The target was a NIPSNAP family protein from Actinomycetes: MTAAPPRPIPVDVLDLVVLPAPDVDPWLESWRAEYLPGARERGLAVERVWRSWAGPDTVAVRILWSVRDTGAFYAARSAANRDPRVPAFWARTDAIAVERDRQVLQPVAEVPA

Starting antibody Fv, numbered sequentially along each chain: VH: QVQLVQSGAEVKKPGSSVKVSCKASGGFSKKYFLSWVRQAPGQGLEWMGWIVPIKGTTNYAQKFQGRVIITADESSNTAYMELNSLKSEDTAVYYCAKLVVFREESGRKNPAFALDIWGQGTMVTVSS VL: DIVLTQTPLSLPVSLGDQASISCRSSQSLKNGFFGNPLHWYLQKPGQSPKLLIYKVSNRASGVPDRFSGSGSGTDFTLKISRVEAEDLGVYFCSQVDPTLRTTFGAGTKLELK

This is the structural model for those sequences.
């Protein structure tokens, strides 16, 4: 009986971007064209994208990413820190966003009923 | 309204450095981008880089990478552009300018980012 | 890097003439986030540049309707329907890329014959 290899512990990343309603579709198109390819190369996988009203004229965009494990997450963050396009994309986003946040999350394996 | 007021003219020797200041009368916010643009005598405009003063994030034109340092002091509402290893071809008027967001009136509104508010310019002369 | 080529570099006119200035980019500026982020500036003698037209065809505040802009992709034009003395100076086109880096054309000097 050989020892099983260590199991990866996934990391989830949740982006929140609250935008004026007219900016949402242009922003999503830019995110898909300018940010997403680099994020995928760094090892982030898009799990889901949502939108919801946040106020009378504002919309919240939420993007759930998954990363294979903690090591892959730190490698992705390190690569993002070396790429000047990444901070420029978020600075541009901040110029038009009402609010923005990123949470790094550990999945909870099971929630009892 | 926001005004950008720059430091006075400077005369420098080749090989030295210059640090030009740009004070924003309305102060900085997290949405504020400040660019530096220069213009050699009789020549066109040349973008050098931008800074987000509150965060310290910078982006430099490739031509100036390694020679230019753009900084900001939030407490004094002042940004700075330092250019090192000066040569005679660095003789120019140096402008700071605010990147402003504009929107069209049409239904779908692509935002536009354009340099709308300019400082008065600072002449830097590099001569032996 | 995107290169903007302006023609002509010098444009002698008489007051009352129509004037036309061309700006051509080395690659398409069309972008889902910005549309066409091509702007025009006027620099009068001894003054800082002033924004004249933003995003191809939108006049900045206080700009007379004798100024109009057109084009898309790689080819853009600024027109002055009837040149006045206060219109003399150097005209620059500029573009802003997705990382908010700016480039300028070489300029077109509008001057009296």
């Amino acid at each position: 009986m050989t020892a099983a290899p260590p199991r990866p512990i996934p990391v989830d990343v949740l982006d929140l971007v609250v935008l004026p309603a007219p900016d949402v579709d242009p922003w999503l198109e830019s995110w898909r064209a300018e940010y997403l390819p680099g994020a995928r190369e760094r090892g982030l996988a898009v799990e889901r994208v949502w939108r919801s009203w946040a106020g009378p004229d504002t919309v919240a965009v939420r993007i759930l990413w998954s990363v294979r494990d903690t090591g892959a997450f730190y490698a992705a963050r390190s690569a993002a820190n070396r790429d000047p396009r990444v901070p420029a994309f978020w600075a541009r986003t901040d110029a038009i966003a009402v609010e923005r946040d990123r949470q790094v999350l550990q999945p909870v394996a099971e929630v009892p009923a | 309204q926001v005004q950008l007021v720059q430091s006075g003219a400077e005369v420098k020797k080749p090989g030295s450095s210059v640090k030009v200041s740009c004070k924003a009368s309305g102060g900085f916010s997290k949405k504020y981008f400040l660019s530096w643009v220069r213009q050699a005598p009789g020549q066109g405009l040349e973008w050098m880089g931008w800074i987000v003063p509150i965060k310290g994030t910078t982006n430099y034109a490739q031509k100036f990478q390694g020679r230019v340092i753009i900084t900001a002091d939030e407490s004094s509402n002042t940004a700075y552009m330092e250019l090192n290893s000066l040569k005679s071809e660095d003789t120019a008027v140096y402008y700071c300018a605010k990147l402003v967001v504009f929107r069209e009136e049409s239904g779908r509104k692509n935002p536009a980012f354009a340099l709308d508010i300019w400082g008065q310019g600072t002449m830097v002369t590099v001569s032996s | 890097d995107i290169v903007l080529t302006q023609t002509p570099l010098s444009l002698p006119v008489s007051l009352g003439d129509q004037a036309s200035i061309s700006c051509r980019s080395s690659q398409s500026l069309k972008n889902g986030f910005f549309g066409n982020p091509l702007h025009w500036y006027l620099q009068k003698p001894g003054q800082s540049p002033k924004l004249l037209i933003y995003k191809v065809s939108n006049r900045a505040s206080g700009v007379p309707d004798r100024f109009s802009g057109s084009g898309s992709g790689t080819d853009f034009t600024l027109k002055i329907s009837r040149v006045e003395a206060e219109d003399l100076g150097v005209y620059f086109c500029s573009q802003v890329d997705p990382t908010l880096r700016t480039t300028f054309g070489a300029g077109t000097k509008l001057e009296l014959k």

All structures and binding outcomes described here were computed rather than measured.

The first candidate carried VH N59D in CDR-H2, where Asn59 grazed target Pro84 and Ala88. For this variant, predicted affinity declined. Asp59 made no lasting contact, and may have brought an unpaired charge to the interface rim.

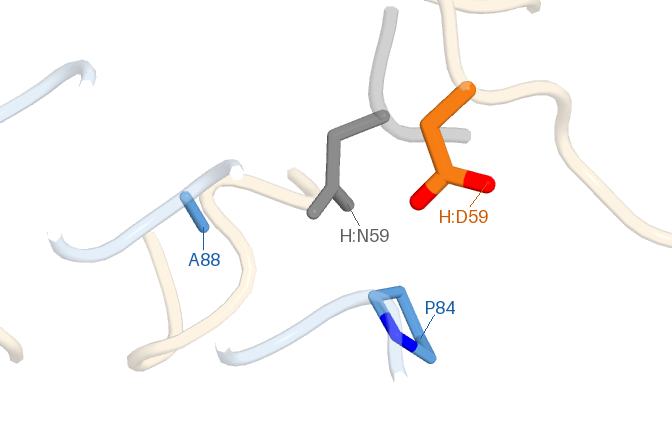
VH N59D beside target Pro84 and Ala88, with the old side chain gray, the new one orange and target residues blue. Each close-up shows one of several predicted models, with close polar atoms joined by dashes; only those that persist from model to model count as bonds in the text.

VH V101T+R108L altered CDR-H3, where Val101 lay against target Ile96 and Arg108 had no stable partner. Modelled binding came out weaker than for the incumbent, still the starting design. Thr101 only brushed target Ala95 and Ile96, and VH Leu108 remained unengaged. A hydroxyl probably suited this nonpolar patch poorly, although the substitutions were not separated.

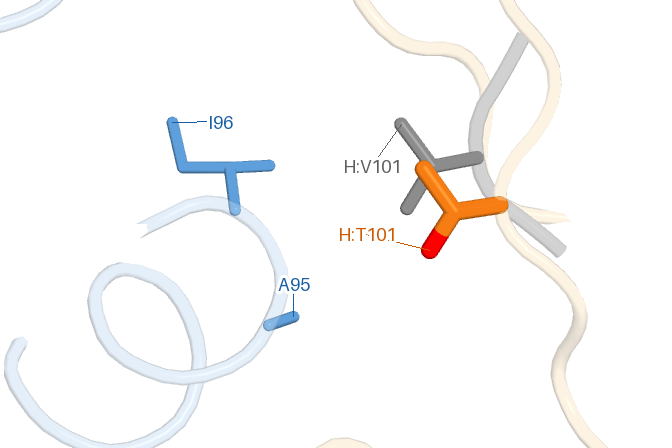
VH V101T with target Ala95 and Ile96.

VH F33I replaced a CDR-H1 ring resting on the helical target residues Ala91 and Ala95. Once it was introduced, the Fv was predicted to bind more tightly, and this candidate became the incumbent. Ile33 kept only the Ala91 contact, but VH Thr57, VH Val101 and VL Phe33 gained packing against target Pro87, Ala95 and Asp23, respectively. The smaller side chain may have let neighbouring loops settle closer.

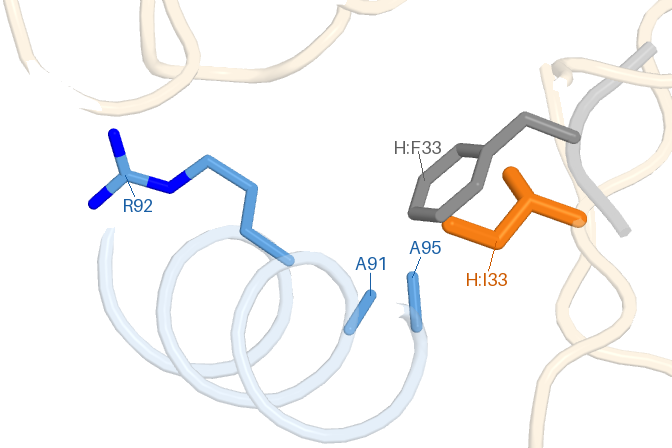
VH F33I with target Ala91, Arg92 and Ala95.

VH P111I + VL F33L changed a CDR-H3 proline skimming target Ile96 and a CDR-L1 ring spanning target Asp23, Pro26, Trp27, Ser30 and Ile96. The prediction was essentially no effect on binding, so the incumbent stayed. VH Ile111 packed against target Asp23 and Ile96, while VL Leu33 met target Pro26 and Glu29. Gains in one loop possibly offset losses in the other.

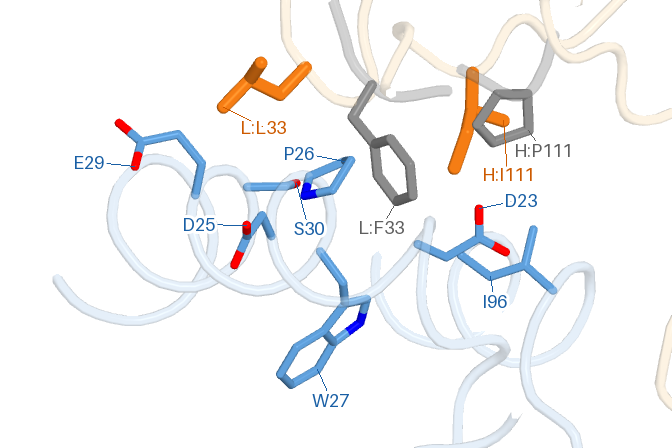
VH P111I + VL F33L with target residues including Asp23, Pro26, Trp27, Glu29 and Ile96.

VH K109P replaced a CDR-H3 lysine that had no persistent contact in the incumbent. The variant's computed binding paralleled the incumbent's, and it was not retained. Pro109 merely grazed target Pro22 and Asp23, suggesting a peripheral position.

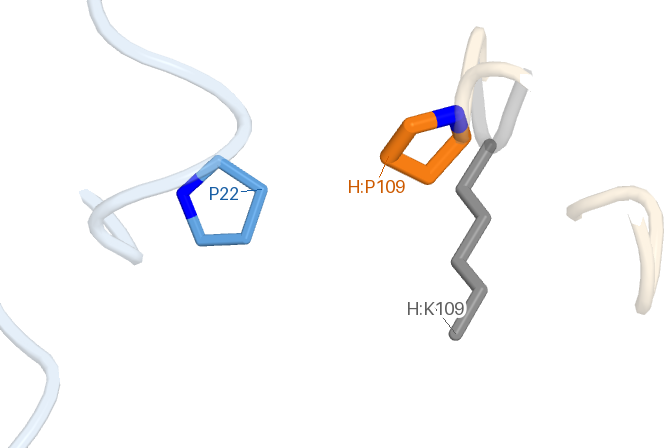
VH K109P with target Pro22.

VH P111H + VL P98Y replaced the proline near target Ile96 and a CDR-L3 proline with a backbone hydrogen bond to target Arg92. Predicted affinity held steady, and the incumbent remained. VH His111 hydrogen-bonded to target Asp23 and lay against Ile96. VL Tyr98 kept the backbone bond and packed against target Glu34 and Arg92, while VL Phe34 gained a backbone bond to that arginine. The contacts did not explain why these additions brought no benefit.

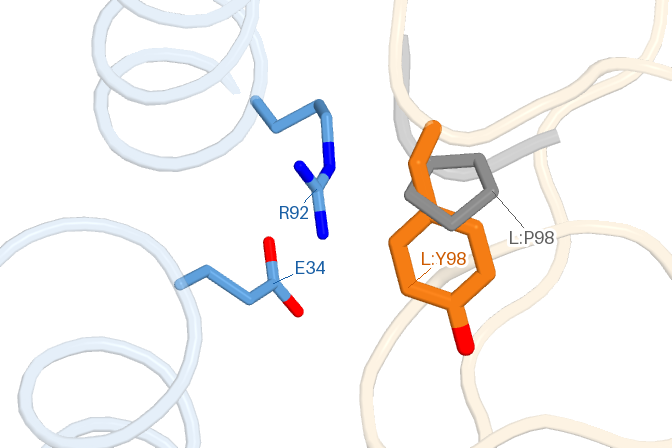
VL P98Y with target Glu34 and Arg92.

VH K55N + VL L100S changed a CDR-H2 lysine, salt-bridged to target Asp94 though close to the like-charged Arg100, and a CDR-L3 leucine lying against target Arg92. With this pair, modelled binding came out far weaker than for the incumbent. VH Asn55 lost touch with the target, VH Lys31 lost its bond to the target Asp94 backbone, and VH Phe113 left target Ala95. VL Ser100 hydrogen-bonded to target Arg92, and VL Phe34 and Asp97 added backbone bonds to it. These apparently could not replace the salt bridge and nonpolar packing, though each substitution's share was unresolved.

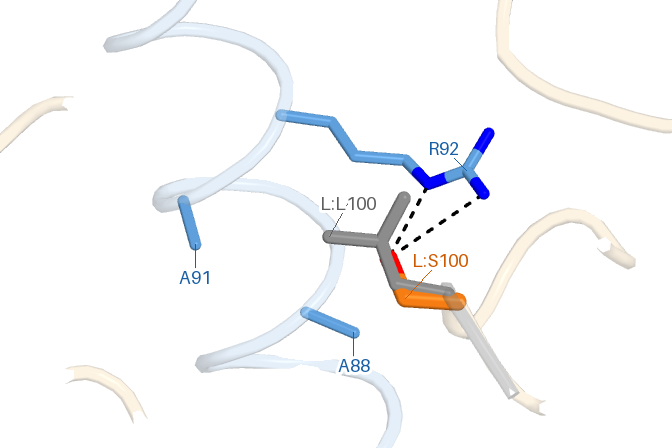
VL L100S with target Ala88, Ala91 and Arg92.

VL F34W enlarged a CDR-L1 ring set among target Trp27, Arg92, Thr93 and Ile96. Once it was introduced, the Fv was expected to bind more tightly, and the substitution was carried forward. Trp34 preserved that packing and added a hydrogen bond to target Ser30. The indole plausibly helped by combining a broader surface with an NH donor.

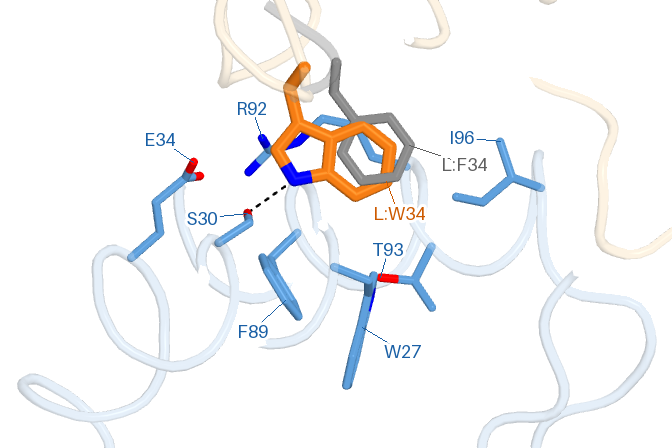
VL F34W with target residues including Trp27, Ser30, Arg92, Thr93 and Ile96.

VL W34L exchanged that indole, with its packing and its bond to target Ser30, for an aliphatic side chain. The prediction was reduced binding, and tryptophan stayed. Leu34 only brushed target Arg92. Neighbouring contacts shifted, and VH Lys31 and Thr57 lost their holds on target Asp94 and Pro87, respectively. Leucine was probably too small to span the two helical segments as both aromatics had.

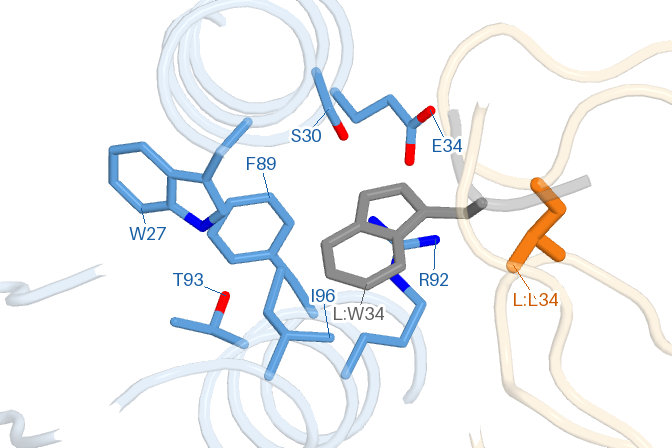
VL W34L with target residues including Trp27, Ser30, Arg92 and Ile96.

VH V52F replaced a CDR-H2 valine in marginal contact with target Ala91. In predicted binding, the variant underperformed the incumbent by a wide margin. Phe52 packed against target Ala91 and Asp94, so lost contact was not the explanation. The ring may instead have crowded the helix near the VH Lys55 salt bridge.

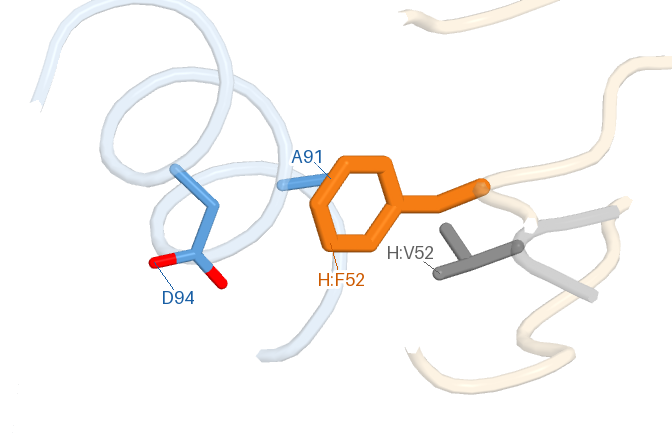
VH V52F with target Ala91 and Asp94.

VL P98L+T99L altered CDR-L3, where Pro98 made its backbone bond to target Arg92 and Thr99 rested on target Arg85. For this variant, computed affinity improved, making it the incumbent. Both interactions persisted, and VL Leu98 added packing against target Glu34 and Arg92, although VL Trp34 lost target Trp27. Leucines may suit the aliphatic stems of these charged residues. Neither substitution was tested alone, however, and VL Tyr98 had made similar contacts in a candidate that gained nothing.

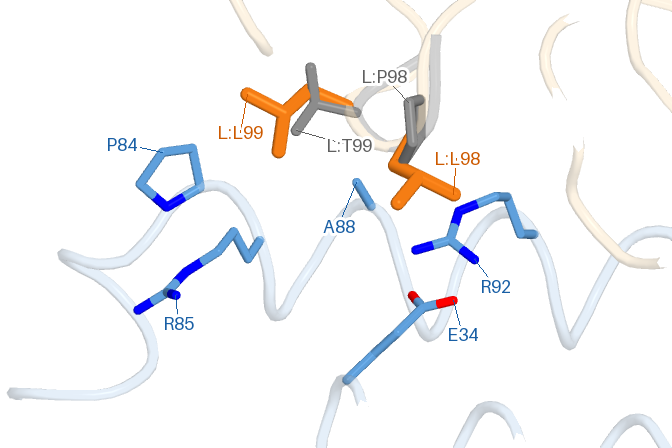
VL P98L+T99L with target Glu34, Pro84, Arg85, Ala88 and Arg92.

VH V52F + VL L98H changed the valine near target Ala91 and the leucine against target Glu34 and Arg92. Modelled binding came out weaker than for the incumbent. VH Phe52 met target Asp94, VL His98 retained only its backbone bond, and VH Lys31 lost its bonds to the target backbone at Asp94 and Ala97. Crowding at VH position 52 was again plausible, but lost VL packing could also have contributed.

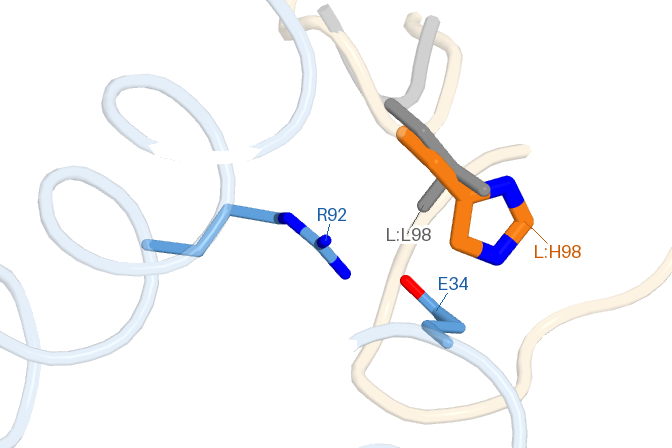
VL L98H with target Glu34 and Arg92.

VL L100Y replaced the CDR-L3 leucine resting on target Arg92. Once it was introduced, the Fv was predicted to bind far more loosely. Tyr100 packed against target Ala91 and Arg92 and hydrogen-bonded to their backbone, while VH Lys31 lost its bond to target Asp94. The bulky ring may have disturbed the seating of the helix.

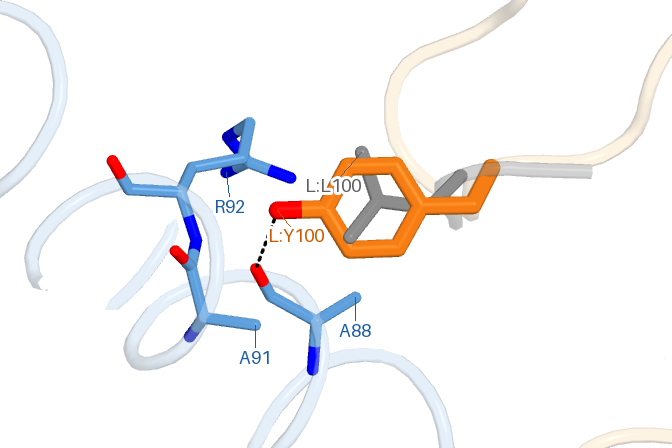
VL L100Y with target Ala88, Ala91 and Arg92.

VH K30I changed a CDR-H1 lysine that skimmed target Asp94. The prediction was no appreciable change in binding, and lysine stayed. Ile30 packed against the aspartate, but nonpolar contact with a charged group presumably offered little.

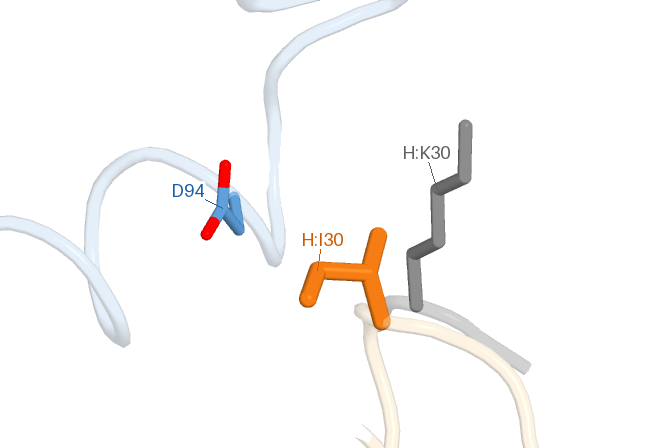
VH K30I with target Asp94.

VH K31R replaced the adjacent lysine, which lay on target Ala95 and hydrogen-bonded to the backbone of Asp94 and Ala97. The variant's computed binding matched the incumbent's, and it was not kept. Arg31 preserved all but the Asp94 bond, suggesting that either long cation served and that this bond alone was not decisive.

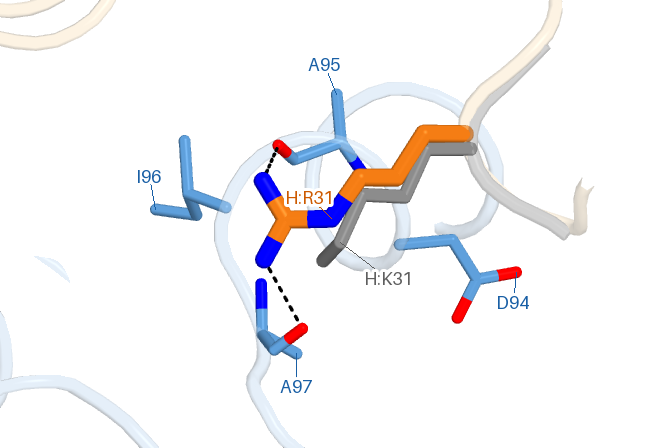
VH K31R with target Asp94, Ala95, Ile96 and Ala97.

VH I33V shortened the CDR-H1 side chain resting on target Ala91. Predicted affinity held steady, and isoleucine remained. Val33 only grazed the alanine, so the earlier gain here probably owed more to removing the ring than to isoleucine's own packing.

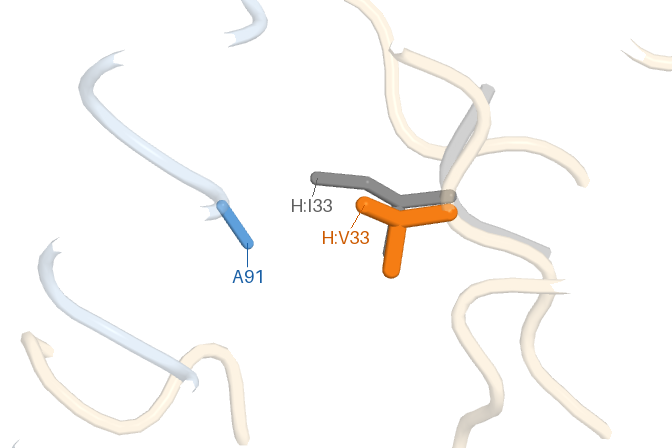
VH I33V with target Ala91.

VL L100D put a carboxylate in place of the leucine against target Arg92. With it, modelled binding came out far weaker than for the incumbent. Asp100 formed a salt bridge with that arginine and packed against it and target Ala88. However, VL Leu98 lost its packing on the arginine, and VL Phe33 traded target Asp23 for Ser30. Burying a charge likely cost more than the ion pair returned.

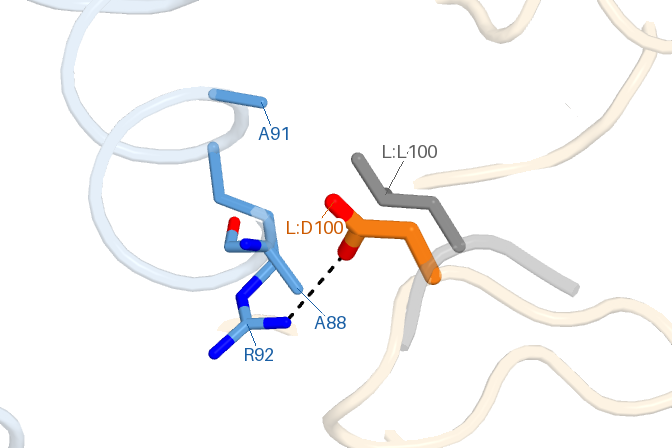
VL L100D with target Ala88, Ala91 and Arg92.

The best design combined VH F33I with VL F34W+P98L+T99L. It had a confidently modelled interface and was predicted to bind far better than the starting Fv.

Final sequence: VH: QVQLVQSGAEVKKPGSSVKVSCKASGGFSKKYILSWVRQAPGQGLEWMGWIVPIKGTTNYAQKFQGRVIITADESSNTAYMELNSLKSEDTAVYYCAKLVVFREESGRKNPAFALDIWGQGTMVTVSS VL: DIVLTQTPLSLPVSLGDQASISCRSSQSLKNGFWGNPLHWYLQKPGQSPKLLIYKVSNRASGVPDRFSGSGSGTDFTLKISRVEAEDLGVYFCSQVDLLLRTTFGAGTKLELK

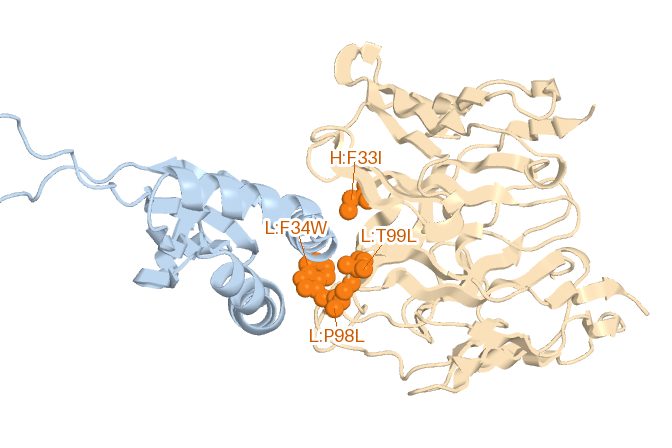
The final complex, with the target pale blue, the binder pale orange and side chains differing from the start as orange spheres.

Overall, the predictions favored nonpolar packing around target Arg92, supplied by a large aromatic at VL 34, preferably tryptophan, leucine at VL 100, and the leucine pair at VL 98 and 99, which also reached target Glu34 and Arg85. Opposite target Ala91, they favored compact branched residues: isoleucine or valine at VH 33 and valine at VH 52. VH Trp50, Val101 and Phe113 and VL Phe33 extended the nonpolar surface. Long cations made the main polar links, with VH Lys31 bonding to the target backbone and VH Lys55 and Arg103 pairing with target Asp94 and Asp23, respectively. The predictions disfavored phenylalanine at VH 33 or 52, leucine at VL 34, and polar or bulky residues at VL 100, even when these offered a new hydrogen bond or salt bridge.